# Reading a minibinder's interface with the acetyltransferase BA2847

Target, the GNAT family acetyltransferase BA2847 from Bacillaceae: MRKEELSKKAYEGAIETERLILRELSTSDIQNVYEIVRQDLVGLGLRAGKGMSLKETAKYVNKFLEHWDRFGFGVFGLLDKTTGTFVGHCGLRYIEGTNDVEILYALESNQWGKGYATEASKASIRYAFEILKVSKLTARVKLANYRSKKVIERMGFEYLYDKNNNGIELSYYELFNK

Starting minibinder, 70 residues: MKERFLELALKLIKELEDIGVVFPDDEERRAFRRFFFKYLRENFPPEERNRYRLEVRKEGDLWVVKAVKE

The target site includes the acidic E12, E24 and D69, a mixed charged and aromatic stretch from W68 to G72, and the nonpolar I131 and L132 beside K133. The binder faces it with helix 2, helix 3 and strand 2. All structures and outcomes here are computed rather than measured.

Each variant applies one or more swaps to the reference, meaning the best design so far.

## 1. R41P/R49E/N50E/L54F

Binder R41 rests against target I131 and L132, R49 contacts L132 and K133, N50 grazes Y94, and L54 forms a backbone hydrogen bond with R70. Suppose someone swaps in R41P/R49E/N50E/L54F. Would that upgrade predicted binding?

Result: No, it is a large downgrade, and the starting design stays. No reliable bound pose emerges. Proline may disrupt helix 2, but its effect cannot be separated from the others.

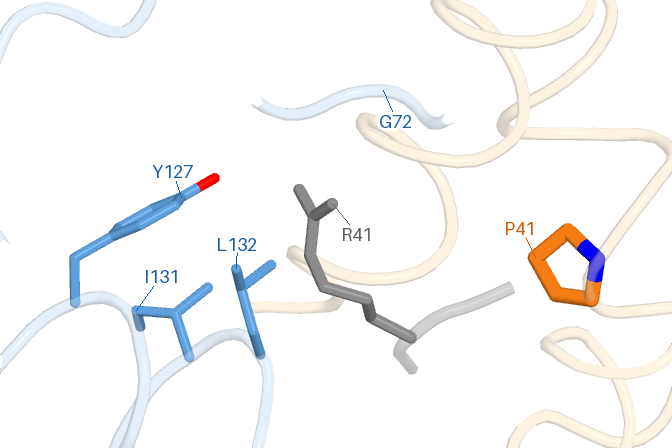
R41P overlaid on the reference pose, with the old side chain gray, the new one orange, and target G72, Y127, I131 and L132 blue. Only one of the repeated predictions is pictured each time, with dashes for its possible hydrogen bonds; the discussion ignores those that don't recur across predictions.

## 2. K38A

Binder K38, in helix 2, makes no consistent contact with the target. What does K38A do to modelled binding?

Result: It leaves modelled binding about unchanged and is not adopted. A38 settles against target Y11, while binder R34 loses its salt bridge to target E12. These changes may offset each other, or each may matter little.

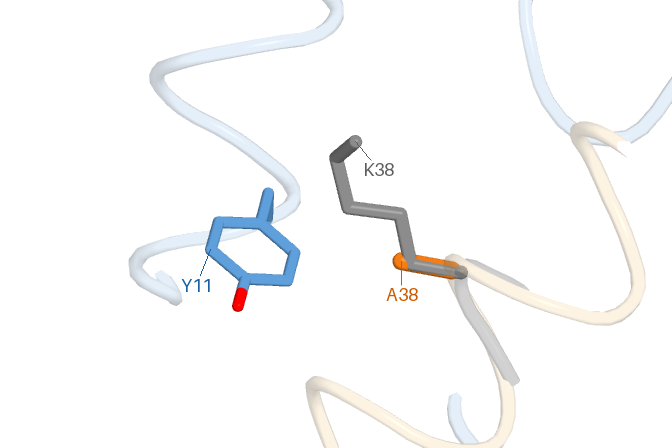
K38A beside target Y11.

## 3. R49F

In helix 3, binder R49 hydrogen-bonds to the target's L132 backbone and leans on K133. Is R49F predicted to be a gain-of-affinity swap?

Result: Yes, predicted affinity improves, and this variant becomes the reference. F49 packs against target L132 and K133, its ring plausibly suiting the leucine and the lysine's hydrocarbon stem. Neighbors may help too: binder N50 now hydrogen-bonds to the L132 backbone, and binder R41 trades packing against target I131 for hydrogen bonds to Y127 and the G72 backbone.

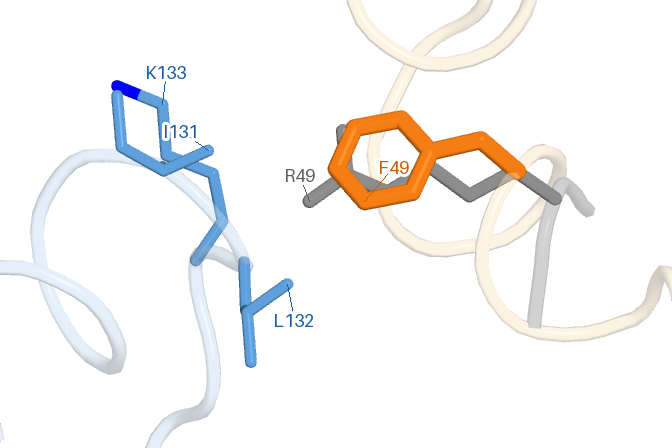
R49F with target I131, L132 and K133.

## 4. A31N/Y52E/R53F/L54N

Binder A31, in helix 2, has no regular partner. On strand 2, Y52 brushes target R70, R53 lies against R70 and F71, and L54 pairs with the R70 backbone. Would A31N/Y52E/R53F/L54N be an upgrade for computed binding?

Result: No, it is a steep downgrade, and the binder cannot be placed with confidence. Replacing consecutive residues may unsettle strand 2, outweighing any relief from removing a positive charge near target R70.

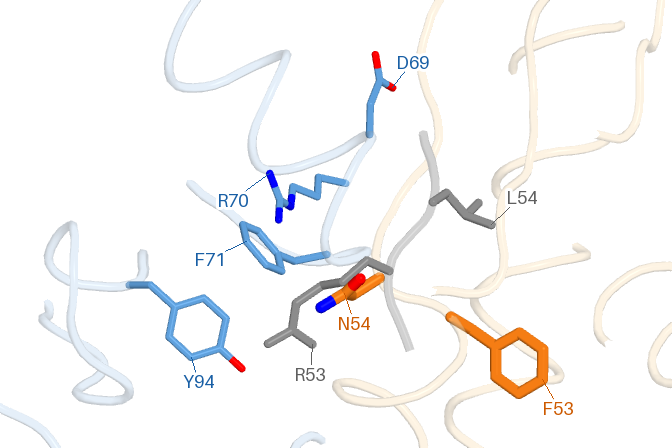
R53F/L54N overlaid on the reference pose near target D69, R70, F71 and Y94.

## 5. R33Y/F37Y/R41S/R53M

Binder R33 forms salt bridges with target E24 and D69, F37 covers F71 and G72, R41 engages G72, Y127 and L132, and R53 meets R70 and F71. How does R33Y/F37Y/R41S/R53M affect predicted binding?

Result: It severely impairs predicted binding, leaving no dependable pose. Tyrosine lacks R33's charge and serine lacks R41's reach, so helix 2 probably loses much of its hold.

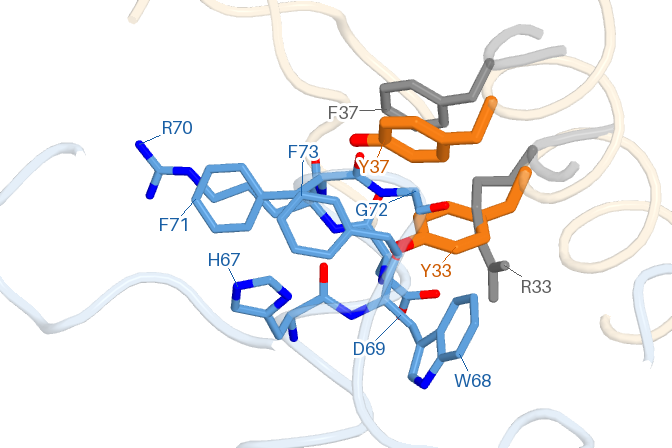
R33Y/F37Y overlaid on the reference pose beside target H67 through F73.

## 6. E55D

Binder E55 sits on strand 2 without a lasting target contact. Is E55D a gain-of-affinity swap in the model?

Result: No, modelled affinity is essentially unchanged, and the reference keeps E55. D55 finds no steady partner here either. Shortening an unengaged side chain while preserving its charge presumably alters little.

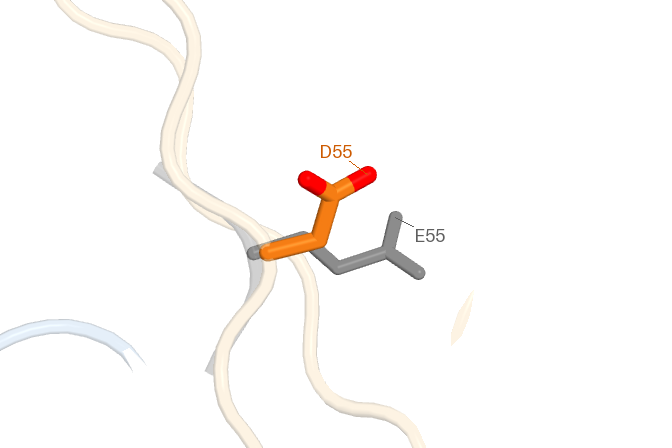
E55D, with no target residue close enough to draw.

## 7. A31G/R34S/F49I/E70D

Binder A31 is unengaged, R34 pairs with target E12 and E24, and F49 rests on L132 and K133. The binder's terminal E70 forms a salt bridge with target R70. Suppose A31G/R34S/F49I/E70D goes in. Is predicted binding upgraded?

Result: No, it is heavily downgraded. None of the new residues holds a target contact, and binder R41 loses its hydrogen bonds to target G72 and Y127. The smaller side chains at 34, 49 and 70 likely fall short of their partners.

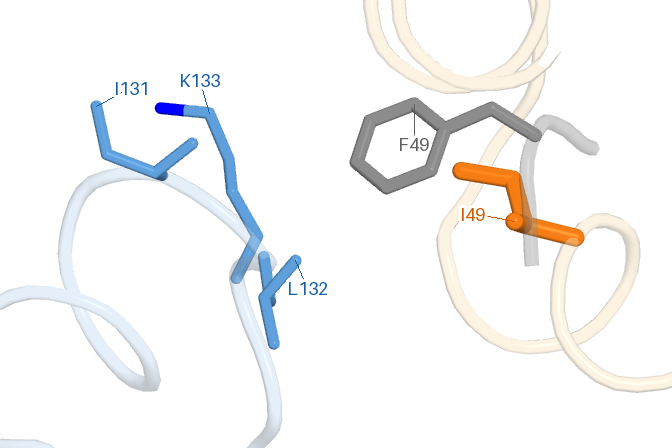
F49I with target I131, L132 and K133.

## 8. R29Q/R33E/R53K/E70S

Binder R29 and R33 share target D69, and R33 also reaches E24 and W68. Binder R53 and E70 contact target R70. What is R29Q/R33E/R53K/E70S expected to do to binding?

Result: Expected binding falls sharply, and no convincing complex forms. Glutamate at 33 would face the target's acids, while Q29 and S70 cannot form salt bridges, so poor charge matching is a likely cause.

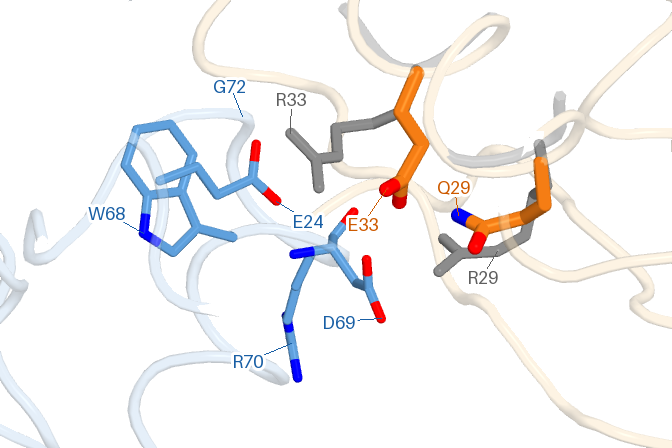
R33E/R29Q overlaid on the reference pose near target E24, W68, D69 and R70.

## 9. Y52F

Binder Y52, on strand 2, only skims target R70. Does Y52F bring a gain in computed affinity?

Result: No, computed affinity stays about level, and Y52 is retained. F52 skims target R70 just as lightly, suggesting that the tyrosine hydroxyl contributes little to the interface.

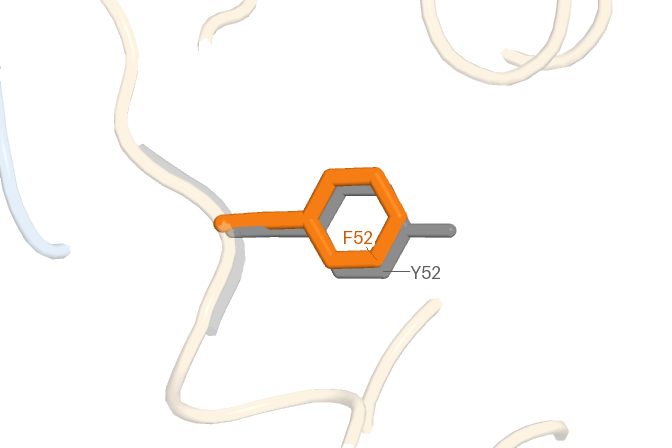
Y52F, with no target residue within drawing range.

## 10. R34K/P46Y/F49Y/L54F

Binder R34 bridges target E12 and E24, P46 in helix 3 touches K133, F49 covers L132 and K133, and L54 bonds to the R70 backbone. Would swapping in R34K/P46Y/F49Y/L54F upgrade modelled binding?

Result: No, it is a major downgrade. Y46 contacts target K133 and V134, and F54 preserves the backbone bond. However, K34 scarcely reaches the acids, Y49 exchanges packing for a hydrogen bond to the target's L132 backbone, and binder R41 loses its hydrogen bonds. Together these losses probably outweigh the additions.

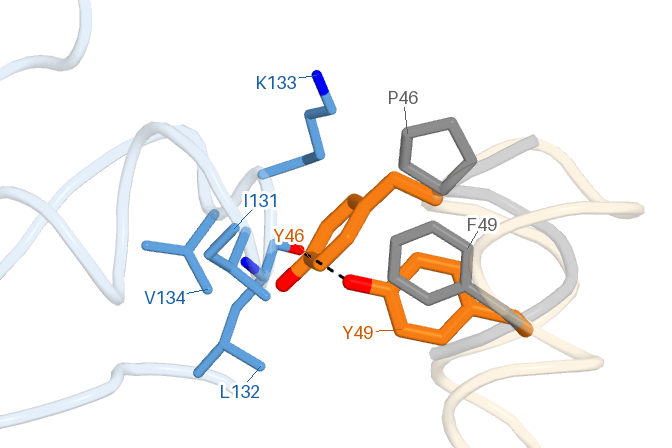
F49Y/P46Y with target I131, L132, K133 and V134.

## 11. K38A/L40V/N50Q/E55D

Binder K38 and L40 in helix 2, and E55 on strand 2, lack steady target partners. N50 in helix 3 hydrogen-bonds to the target's L132 backbone. What does K38A/L40V/N50Q/E55D do to predicted binding?

Result: It enhances predicted binding, and all four swaps join R49F in the reference. Q50 bonds to the backbones of target L132 and K133, D55 forms a salt bridge with target R70, and binder R41 adds a bond to the target's F71 backbone. A38 and V40 make no regular contact. Glutamine's longer reach may help, but no swap can take sole credit, and K38A and E55D each change little alone.

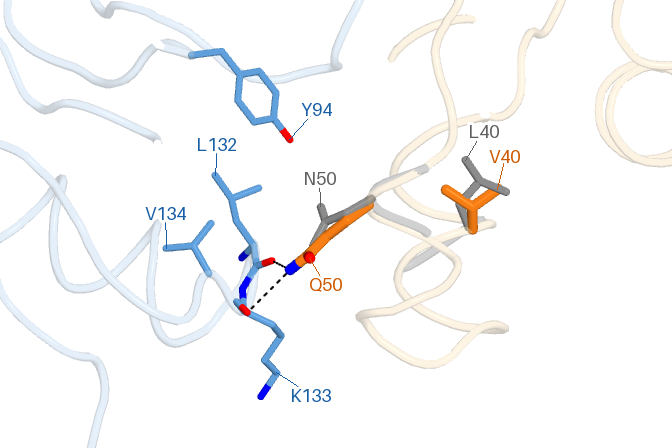
N50Q/L40V with target Y94, L132, K133 and V134.

## 12. R30E/F49I/R53Y/L54Y

Binder R30, in helix 2, grazes target E24. F49 lies on target L132 and K133, R53 on R70 and F71, and L54 pairs with the R70 backbone. Is R30E/F49I/R53Y/L54Y predicted to raise affinity?

Result: No, it greatly reduces predicted affinity. Y53 maintains the packing, but E30 and I49 are disengaged, Y54 loses the backbone bond, and binder Q50 releases target L132 and K133. As in variant 7, isoleucine seems a poor substitute for the ring at 49.

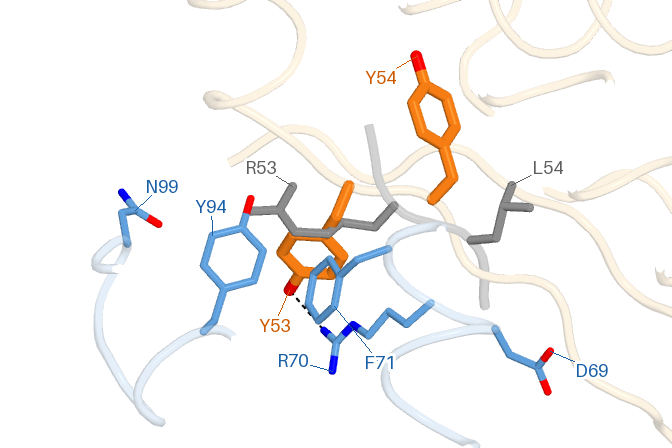
R53Y/L54Y with target D69, R70, F71 and Y94.

## 13. R33K/F37Y/R41F/P46Y

Binder R33 pairs with target E24 and D69, F37 covers R70 through G72, R41 bonds to the F71 and G72 backbones, and P46 meets K133. Suppose someone introduces R33K/F37Y/R41F/P46Y. Would computed binding be upgraded?

Result: No, it is a severe downgrade, with no trustworthy pose. Phenylalanine cannot supply R41's side-chain hydrogen bonds, and a hydroxyl at 37 may crowd the target, though neither explanation is tested alone.

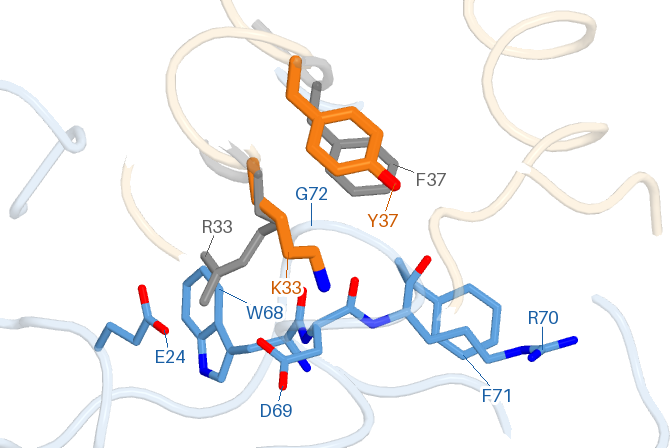
R33K/F37Y overlaid on the reference pose near target E24 and W68 through G72.

## 14. E27Y/R34K/R41F/L54Q

In helix 2, binder E27 has no regular partner, R34 pairs with target E24, and R41 engages F71, G72 and L132. Binder L54 bonds to the target's R70 backbone. How does E27Y/R34K/R41F/L54Q change modelled binding?

Result: It strongly impairs modelled binding. Y27 stays unengaged and Q54 keeps the backbone bond, but K34 forms no salt bridge and F41 merely packs against target G72 and L132. Binder Q50 trades its hydrogen bonds for contact with target Y94, and F49 slips off target K133. The loss of polar contacts probably contributes.

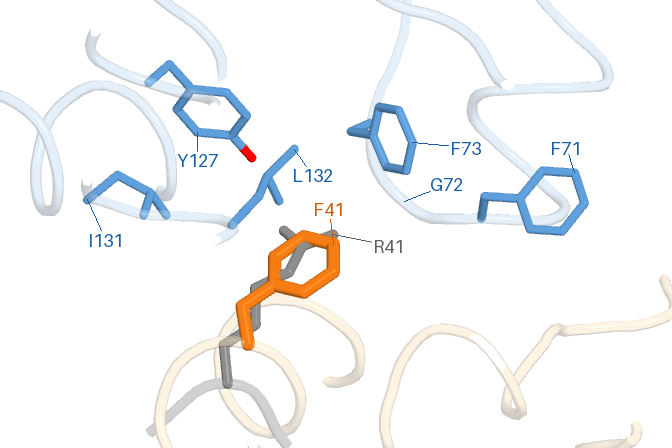
R41F with target F71, G72, Y127 and L132.

## 15. R29N/R30Y/R53Y/V56R

Binder R29 forms a salt bridge with target D69, which V56 on strand 2 also touches. R30 brushes target E24, and R53 lies against R70 and F71. Is R29N/R30Y/R53Y/V56R expected to be a gain-of-affinity combination?

Result: No, expected affinity drops steeply. R56 gains a salt bridge to target D69 and Y53 preserves the packing, but N29 and Y30 hold no contact. Binder D55 and E70 also lose their salt bridges to target R70, apparently more than the new pairing can repay.

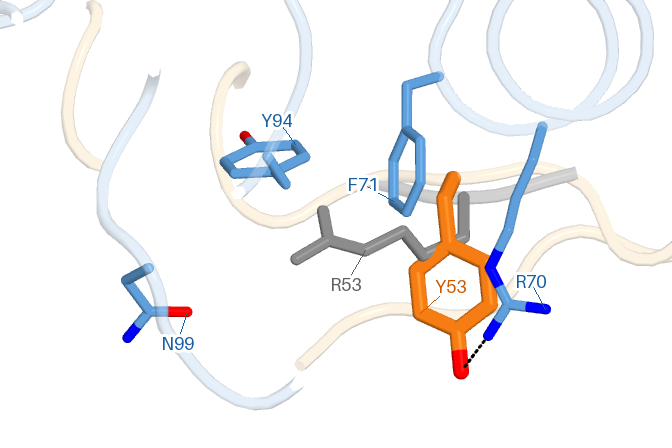
R53Y with target R70, F71, Y94 and N99.

## 16. F37P/F49M/R53Y/L54Y

Binder F37 and R53 lie against target R70 and F71, L54 bonds to the R70 backbone, and F49 covers L132 and K133. Would F37P/F49M/R53Y/L54Y be an upgrade for predicted binding?

Result: No, it is a large downgrade, and the binder's placement becomes uncertain. Proline removes an aromatic surface and may kink helix 2, although the accompanying swaps could also be responsible.

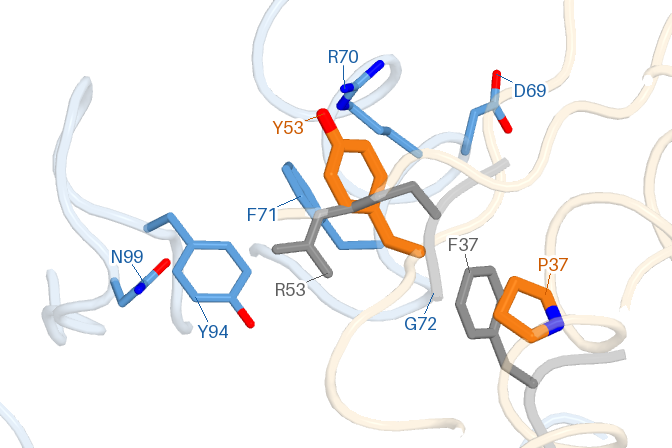
R53Y/F37P overlaid on the reference pose near target R70, F71, G72 and Y94.

## 17. E27I/R34G/Y52E/E70W

Binder E27 is unengaged, and Y52 skims target R70. Binder R34 and E70 form salt bridges with target E24 and R70, respectively. What does E27I/R34G/Y52E/E70W do to computed binding?

Result: It greatly weakens computed binding. I27 and W70 find no lasting partner, G34 only grazes target Y11, and E52 grazes R70 and F71. Binder R41, P46 and Q50 lose interactions with target G72, K133 and L132, respectively. Missing salt bridges and a flexible glycine in helix 2 may loosen the wider interface.

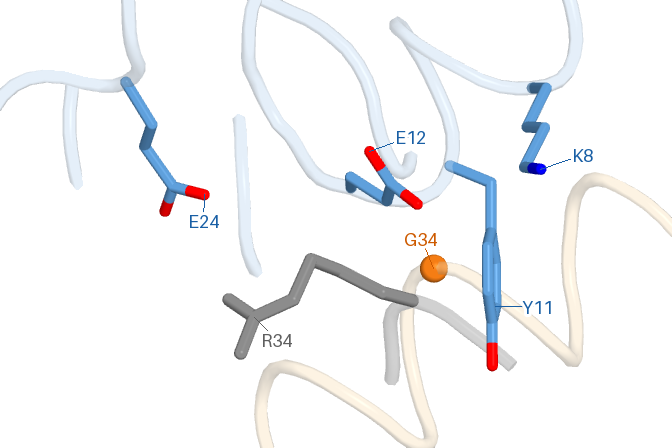
R34G with target K8, Y11, E12 and E24.

## What this target wants from a binder

The best design is variant 11, which carries K38A/L40V/R49F/N50Q/E55D and is predicted, in a confident pose, to bind far better than the start.

Final sequence: MKERFLELALKLIKELEDIGVVFPDDEERRAFRRFFFAYVRENFPPEEFQRYRLDVRKEGDLWVVKAVKE

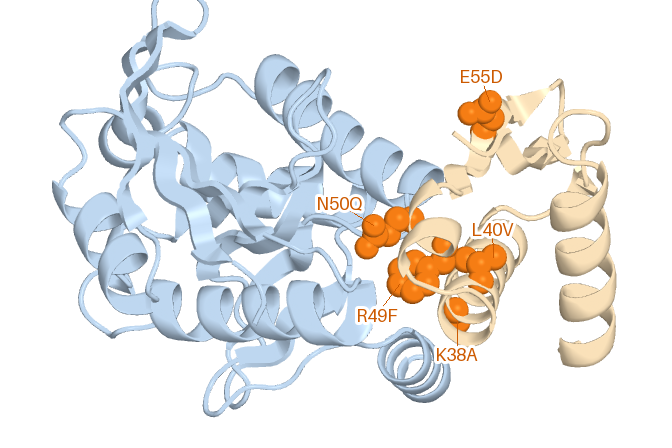
The whole final complex, with the target pale blue, the binder pale orange, and side chains that differ from the start as orange spheres.

On binder helix 2, the predictions favor arginines at 29, 33 and 34 facing target D69 and E24, phenylalanine at 37 over target R70 through G72, and arginine at 41 to hydrogen-bond with the target backbone. This support comes from contacts and combined swaps, so individual contributions remain uncertain.

On helix 3, they favor phenylalanine at 49 against target L132 and K133, the only gain traced to a single swap. Glutamine at 50 reaches the backbone of those same residues. Around target R70, the favored design keeps the packing of binder R53, the backbone bond at 54, and acidic side chains at 55 and 70.

The predictions disfavor combinations that put proline or glycine in helix 2, remove its interface arginines (even for lysine), replace F49, or break the salt bridges to target R70.